Sequence changes in a minibinder against a tautomerase

The target was a tautomerase enzyme from Pseudoteredinibacter isoporae.

Target sequence: MNKYRVIASVHEGGVWEQRFKALEQAIKNAYGIVDPNASVSVVWQRIPAGQAYLAGEPSTTSTVVPPVPVDIKQEIREQFMHAVCQEWMEITGCSVNEIIVNAMNEDMVAKYMQISQGRLSKSKAKSRFALMFITALLKKWLRGYTSFNINLKS

Starting binder sequence: GTLEITTPAVPGLMDLYYPSLDKFIQVYIDENLEVVEVKVDGEEREILEVKELPNGFKYDIVVD

Co-folded model of the target and the binder:
């Protein structure tokens, strides 16, 4: 049985606070697309009010980062990401501008932690560093997301 | 149009779905931590700007 830890970056005080169990179940159900034997847990990363921006304006946008097996076909990854996004919007009522899904290969996170642990081997603070690394990764994604300048034509 | 994304400095495939664009964006990072390919809905796209950040990279890509 493969274990997946999904990181969901959400705005403090957002609708997700009343619906997080339904969101967790929807993510667990979607994993049937990529791994029918998946064991899924969700780590909720709260963004304090006023710390997330999109195109220079305050944002309630959430980012869901579900790891996926490295060897699945792109069509299946896209089906999975689409399913997560659709269920998220249905459960929260959010708009298309308020959700992004980032499906990272599960080995990518492991490699990042190995590289980061090597840099901190002298400090001997492995467990503390692992928590810092996951948090820093999410903060970088949030900063990059909030600086997006999307110029869409309909 | 263009999209600015920030990636970690980690080798692998990063796959993003933006429902506002209805596009899937694949960023391939090699073992030298260089982006070797960006695809939007399976089609290669040009990387317009790459800026190194303390824990990753910032990219401007074409999303037409």

Every structure and effect reported here was computed by a prediction model, not measured.

In round 1, L16F/L21F did not alter predicted binding. The starting binder, which remained the working design, could not be placed reliably on the target. In the variant, Phe16 lay against target Asn102 and Phe148, and Phe21 against target Leu152, but these contacts brought no evident benefit.

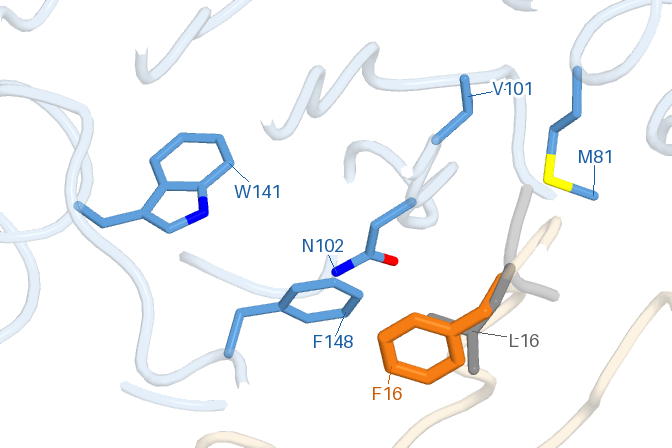
L16F near target Val101, Asn102 and Phe148, with the old side chain in gray, the new one in orange and target residues in blue. Each close-up shows one of several predicted models, with close polar atoms joined by dashes; the text goes by what most predictions agree on, which may be fewer bonds.

In round 2, compared with the working design, the binder carrying F24Y/Q26D/E31D showed a loss of predicted affinity. Neither binder had a dependable placement, so contacts could not explain the loss.

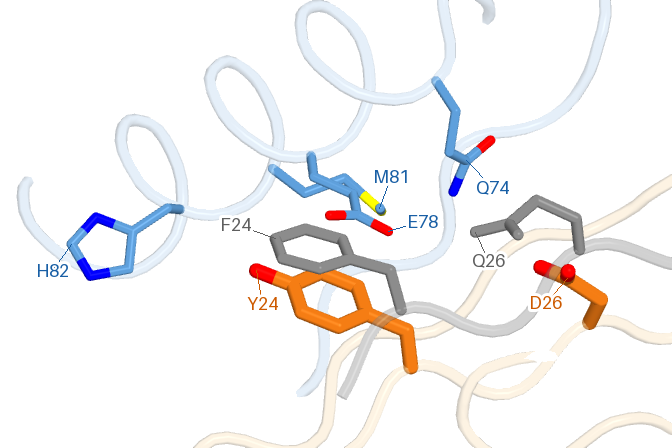
F24Y/Q26D near target Gln74, Glu78, Met81 and His82.

Round 3 introduced T2L/Y17G/Y18E, which weakened predicted affinity. Two aromatic side chains were removed from the binder's second strand, but the placement was again too uncertain to show which change mattered.

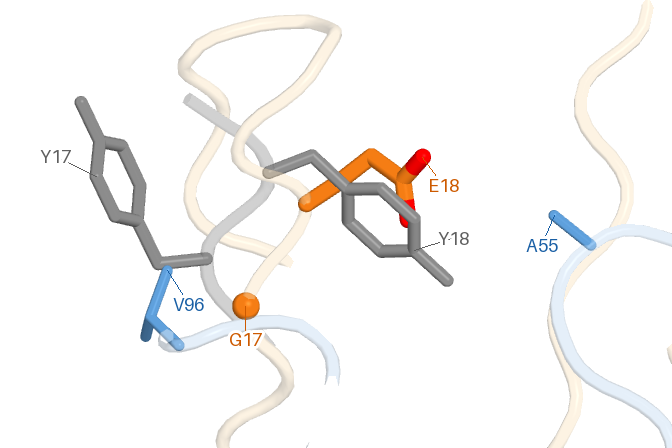
Y17G/Y18E near target Ala55 and Val96, with the old binder laid onto the new pose.

Binding was evaluated in round 4 for A9R, which helped greatly in the prediction and was carried forward. The binder now had a defined pose, with its second strand paired to the target backbone at Val101 and Ala103. Arg9 itself, in a loop, only grazed target Ile115, so its direct contacts did not account for the size of the gain.

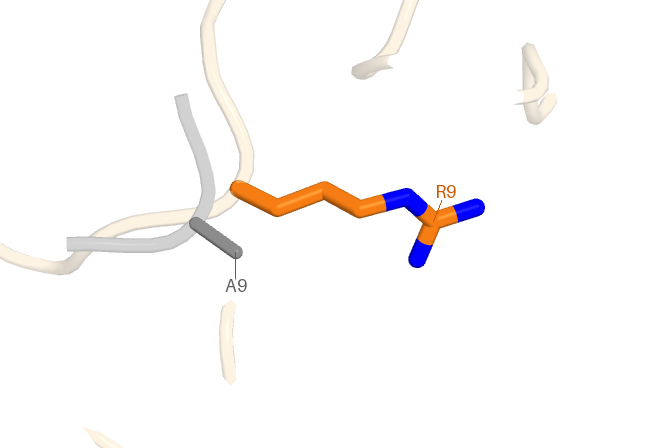
A9R, with no target residue close enough to be drawn.

With F24Q in place in round 5, predicted binding was weaker than for the working design. Phe24, on the binder's third strand, had rested on Glu78 and Met81 of a target helix. Gln24 stayed against Glu78 and hydrogen-bonded to target His82, but lost Met81, as did binder Tyr17. Binder Gln26 also lost its contact with target Gln74. Covering the methionine with a nonpolar ring appeared to be worth more than the new hydrogen bond.

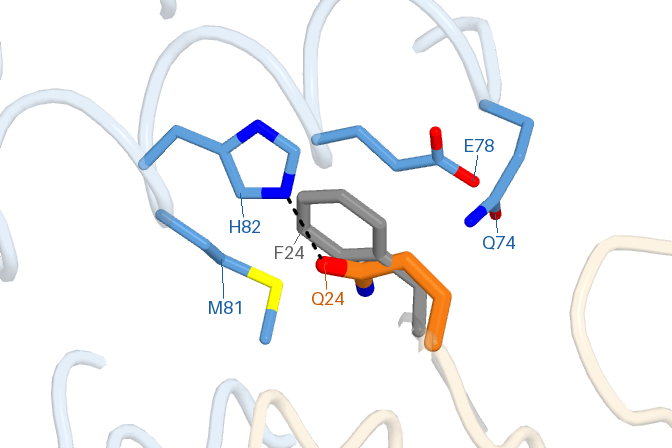
F24Q near target Glu78, Met81 and His82.

Round 6 evaluated T6F/Y18D/L21N, and this binder was predicted to bind far more weakly than the working design. Binder Thr6 had contacted target Tyr145 and Phe148, Tyr18 target Ile100, and Leu21 target Leu152. The variant had no reliable pose. Placing a charge beside an isoleucine was a plausible cost, although the changes could not be separated.

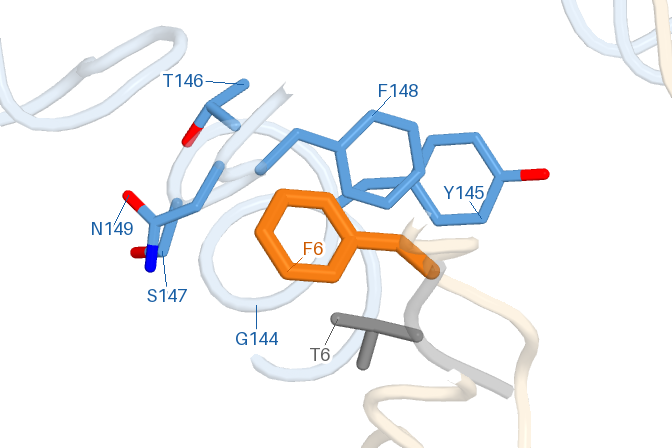
T6F near target Tyr145 and Phe148, with the variant laid onto the earlier design's pose.

In round 7, G1S/R9I sharply reduced predicted binding, and the defined pose disappeared. Binder Gly1 had made no consistent contact, and Arg9 only a marginal one with target Ile115. Together with round 4, this suggested that the pose depended on the arginine, for reasons the contacts did not reveal.

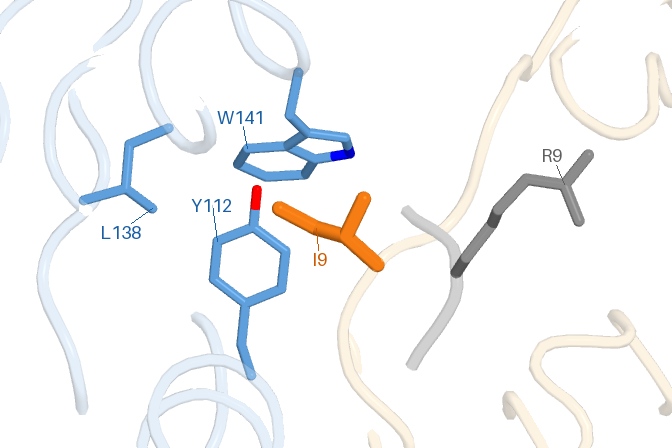
R9I near target Tyr112, Leu138 and Trp141, with the variant laid onto the earlier design's pose.

In round 8, the binder carrying T7N/M14E/Y17D showed a large loss of predicted affinity relative to the working design and could not be placed with confidence. Binder Thr7 had only brushed target Trp141, but Met14 had lain against target Asn102, Met108 and Trp141. Binder Tyr17 had covered target Met81, His82 and Cys85 while pairing with the backbone of Val101. Carboxylates are costly to shield from water and probably suited these partly nonpolar sites poorly.

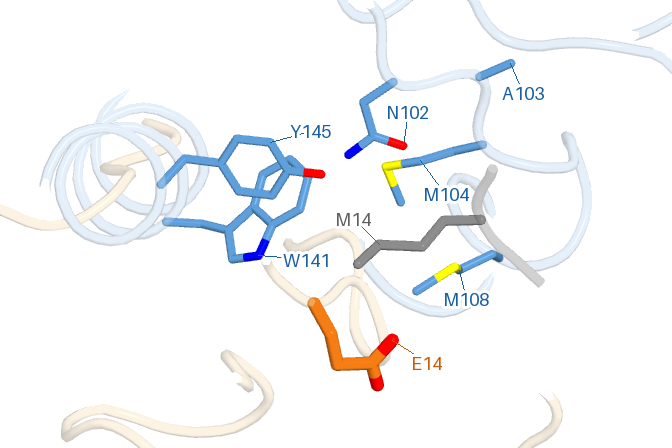
M14E near target Asn102, Met108 and Trp141, with the variant laid onto the earlier design's pose.

Round 9 introduced D15N/F57E/D60N, which improved predicted affinity and entered the working design. Binder Asp15 had sat close to the like charge of target Glu78. Neutral Asn15 removed that repulsion and kept the hydrogen bonds to target Gln74 and the Ala103 backbone, though not the contact with Met81. Binder positions 57 and 60 had made no steady contact, but Glu57 now formed a salt bridge with target Arg119 and Asn60 hydrogen-bonded to the backbone of target Gly56.

The pose also shifted. Binder Thr6 left target Phe148 and bonded to the backbone of target Ala55 and Gly56, while binder Pro8 left target Met108 and Trp141. Any of the three changes could have contributed to the gain.

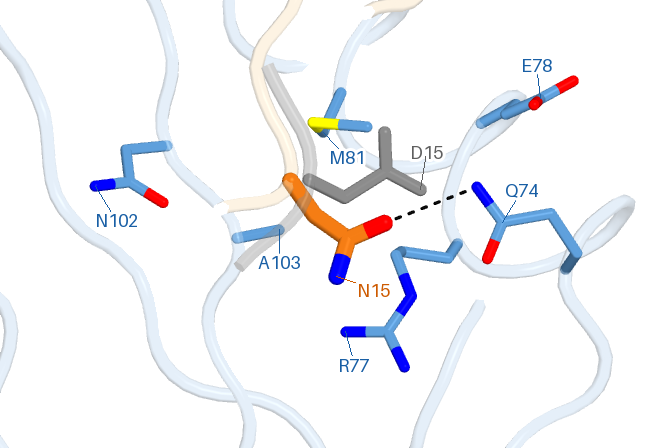
D15N near target Gln74, Arg77, Glu78 and Ala103.

Binding was evaluated in round 10 for G12F/Y18F, which neither helped nor hurt in the prediction and was not retained. Binder Gly12 had been at the edge of target Met108, whereas Phe12 lay against both Met108 and Tyr112. Binder Phe18 kept the tyrosine's contacts with target Leu54 and Ile100, suggesting that the hydroxyl was dispensable.

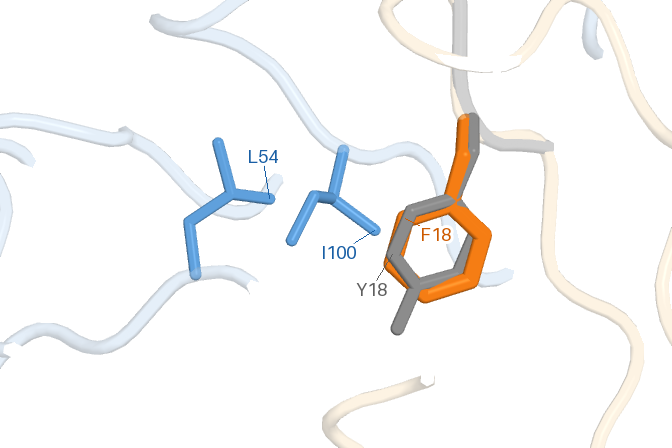
Y18F near target Leu54 and Ile100.

With G12A/E31R in place in round 11, predicted binding was much weaker than for the working design. Binder Ala12 made closer contact with target Met108, while Arg31 lost the salt bridge from Glu31 to target Lys111 and found no other partner. Since position 12 had accommodated phenylalanine, a positive charge near the lysine was the likelier cause.

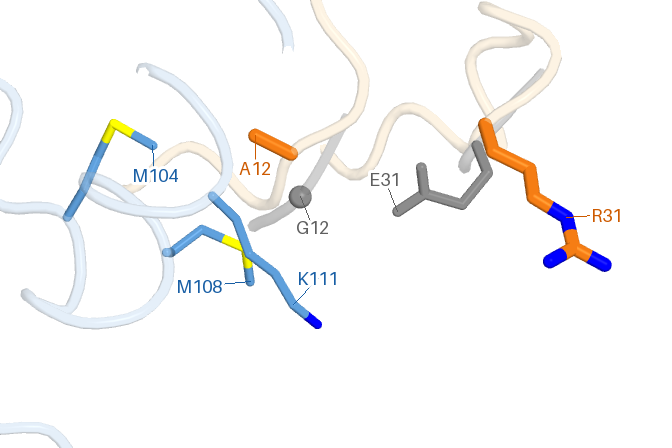
G12A/E31R near target Met104, Met108 and Lys111.

Round 12 evaluated N15W/E31Y, and this binder was expected to bind far more weakly than the working design. Binder Trp15 kept its backbone pairing with target Ala103 and lay against Gln74 and Arg77, but lost the hydrogen bond to Gln74. Binder Tyr31 gave up the salt bridge to target Lys111. The pose shifted, possibly because the bulky indole fitted poorly where asparagine had been.

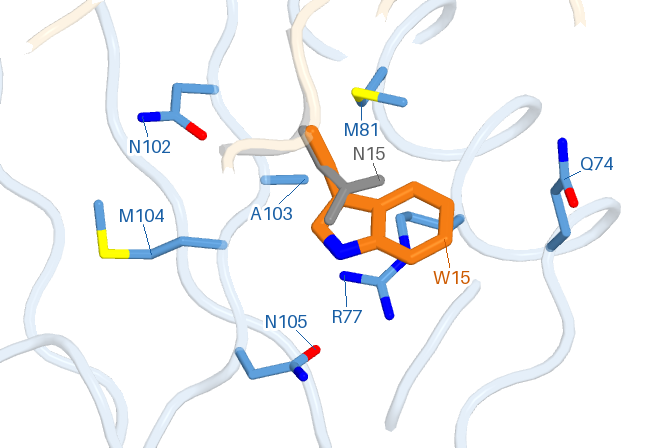
N15W near target Gln74, Arg77 and Ala103.

In round 13, N15K/F24I/L33R greatly reduced predicted binding and left no dependable pose. Binder Asn15 had contacted target Arg77, and Leu33 had just reached target Arg119, so both new positive charges may have been repelled. The binder also lost the Phe24 ring that had covered target Glu78 and Met81.

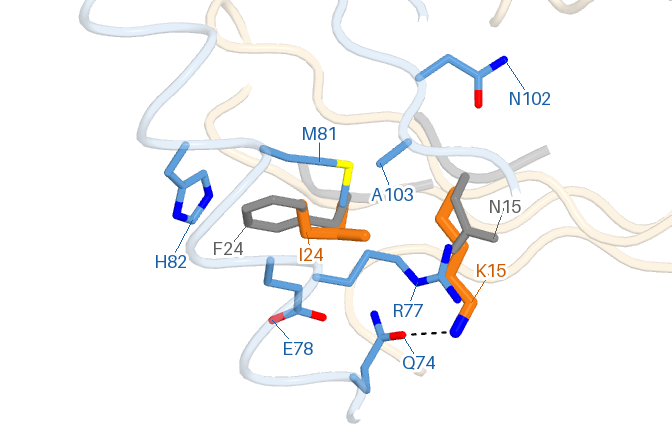
N15K/F24I near target Gln74, Arg77, Glu78 and Met81.

In round 14, compared with the working design, the binder carrying M14E/S20I showed a large loss of predicted affinity. Binder Glu14 hydrogen-bonded to target Asn102 but gave up the methionine's light contacts with target Met104 and Met108. Binder Ile20 remained against target Val96 and Asn97 but lacked the backbone hydrogen bond that Ser20 had made with Val96. Either the added charge or the disturbed backbone pairing could have been responsible.

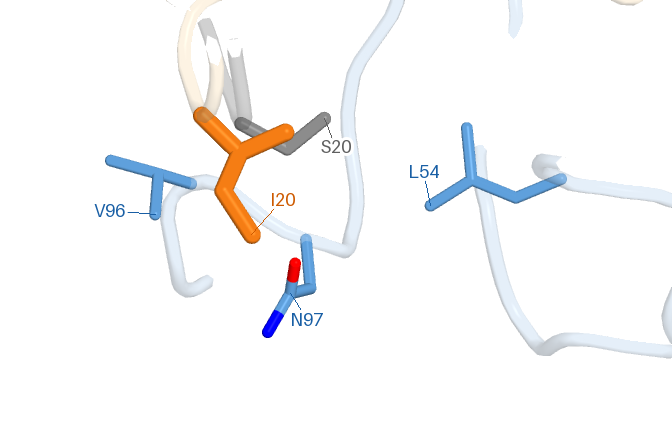
S20I near target Leu54, Val96 and Asn97.

Round 15 introduced E4A/E31M, which left predicted affinity about as it was and was not kept. Binder Ala4 contacted target Ala55 as Glu4 had, while Met31 lost the salt bridge to target Lys111. Unless the two changes offset each other, that bridge was worth little, and its loss alone was unlikely to explain rounds 11 and 12.

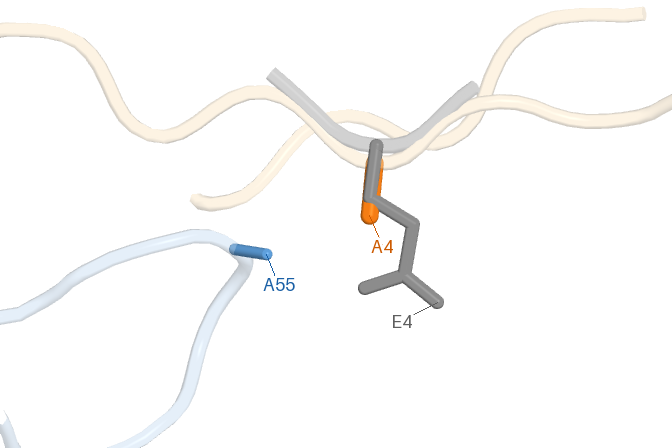
E4A near target Ala55.

Binding was evaluated in round 16 for T2K/E4H, which helped in the prediction and was carried forward. Binder position 2 made no steady contact before or after, and His4 lay against target Ala55 just as Glu4 had. The contacts therefore did not explain the gain.

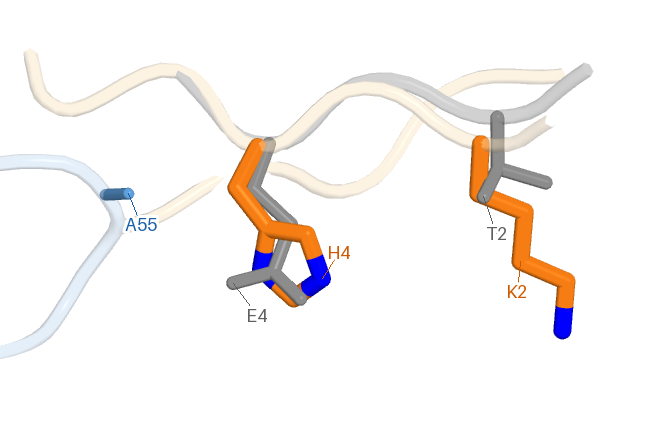
T2K/E4H, shown with target Ala55.

With H4G/F24R in place in round 17, predicted binding was far weaker than for the working design. Binder Gly4 kept only slight contact with target Ala55, and glycine may also have loosened the first strand. Binder Arg24 formed a salt bridge with target Glu78 but lost Met81. As in round 5, a new polar interaction at position 24 apparently did not make up for the lost nonpolar contact.

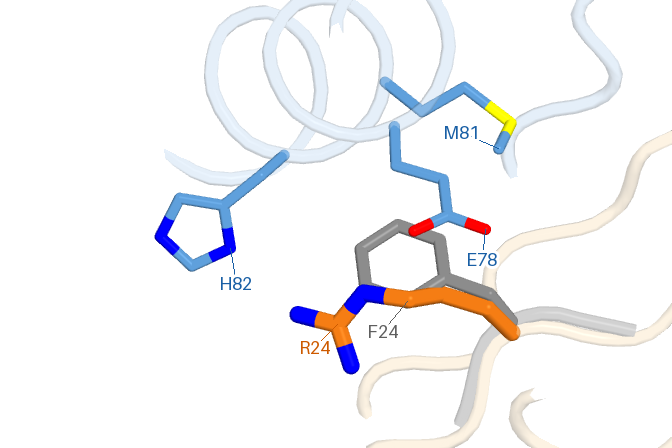
F24R near target Glu78, Met81 and His82.

Round 18 evaluated Y18I/K58Q, and this binder was predicted to bind more strongly than the working design, which it replaced. Binder Ile18 kept target Ile100 but no longer reached Leu54, and Gln58 brushed target Tyr53 where Lys58 had had no steady partner. Binder Asn55 gained a hydrogen bond to the backbone of target Gln51 and contact with Tyr53, and the salt bridge from binder Glu57 to target Arg119 was re-established, while binder Pro19 lost target Met89. Isoleucine favors strands and suits a nonpolar neighbor, but the gain could equally have come from the better seating of the binder loop.

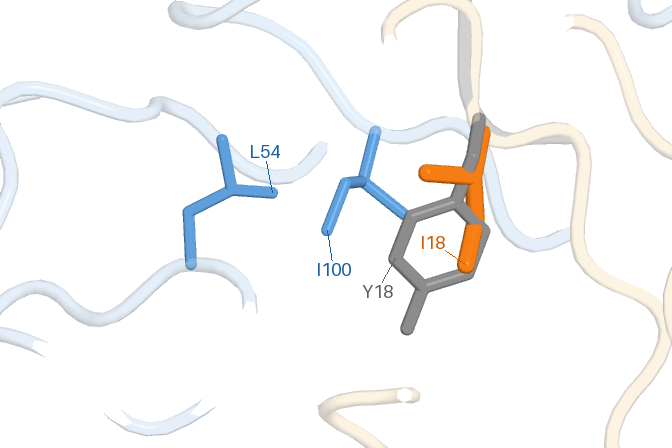
Y18I near target Leu54 and Ile100.

In round 19, N55E/N60Y sharply reduced predicted binding. Binder Glu55 lost the hydrogen bond to the backbone of target Gln51 and only skimmed Gln51 and Tyr53. Binder Tyr60 lay against target Ala55 and Gly56 but no longer bonded to the Gly56 backbone. Both asparagine amides had offered hydrogen bonds to this target loop, and their joint loss probably explained the result.

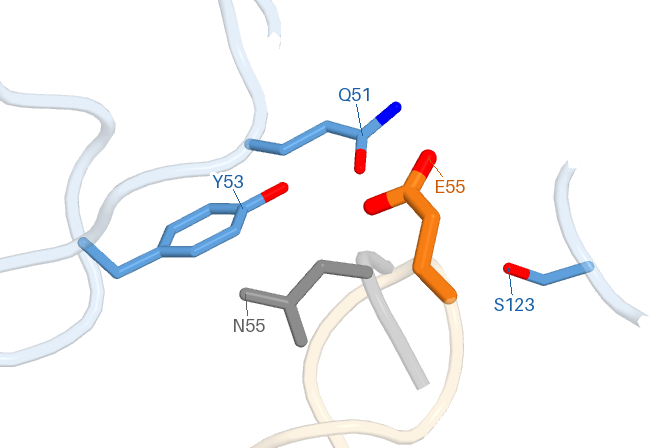
N55E near target Gln51 and Tyr53.

The best design overall was that of round 18, carrying T2K/E4H/A9R/D15N/Y18I/F57E/K58Q/D60N. It had a confidently modelled interface and was predicted to bind far better than the starting binder.

Final binder sequence: GKLHITTPRVPGLMNLYIPSLDKFIQVYIDENLEVVEVKVDGEEREILEVKELPNGEQYNIVVD

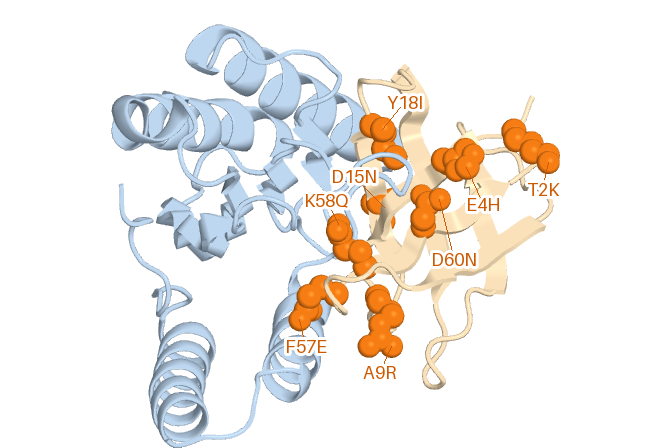
The final complex, with the target in pale blue, the binder in pale orange and side chains that differ from the start as orange spheres.

The predictions favored a binder whose second strand and following loop paired with the target backbone at Val96, Val101 and Ala103. Along this stretch they favored a small neutral amide at binder position 15 for target Gln74, Ser20 beside target Val96, and nonpolar or aromatic side chains at 14, 17 and 18 for target Met108, Met81 and Ile100, respectively. Binder Phe24 added cover over target Met81, and Pro8, Val10 and Pro11 lay along the target helix bearing Tyr112 and Ile115. The target loop from Gln51 to Gly56 was best served by small polar side chains that bonded to its backbone, namely binder Thr6, Asn55 and Asn60. Binder Glu57 complemented target Arg119. Arg9 gave the clearest single gain, although it ended up near the like charge of target Arg119, contacting it through a backbone hydrogen bond and packing, and its role remained unexplained.

The predictions disfavored polar replacements for binder Phe24, even those that gained a hydrogen bond or salt bridge. With less certainty, since these changes came in groups, they also disfavored acids at binder positions 14, 17 and 18, charge or bulk at 15, a positive charge at 31, glycine at 4, and replacement of the asparagines at 55 and 60.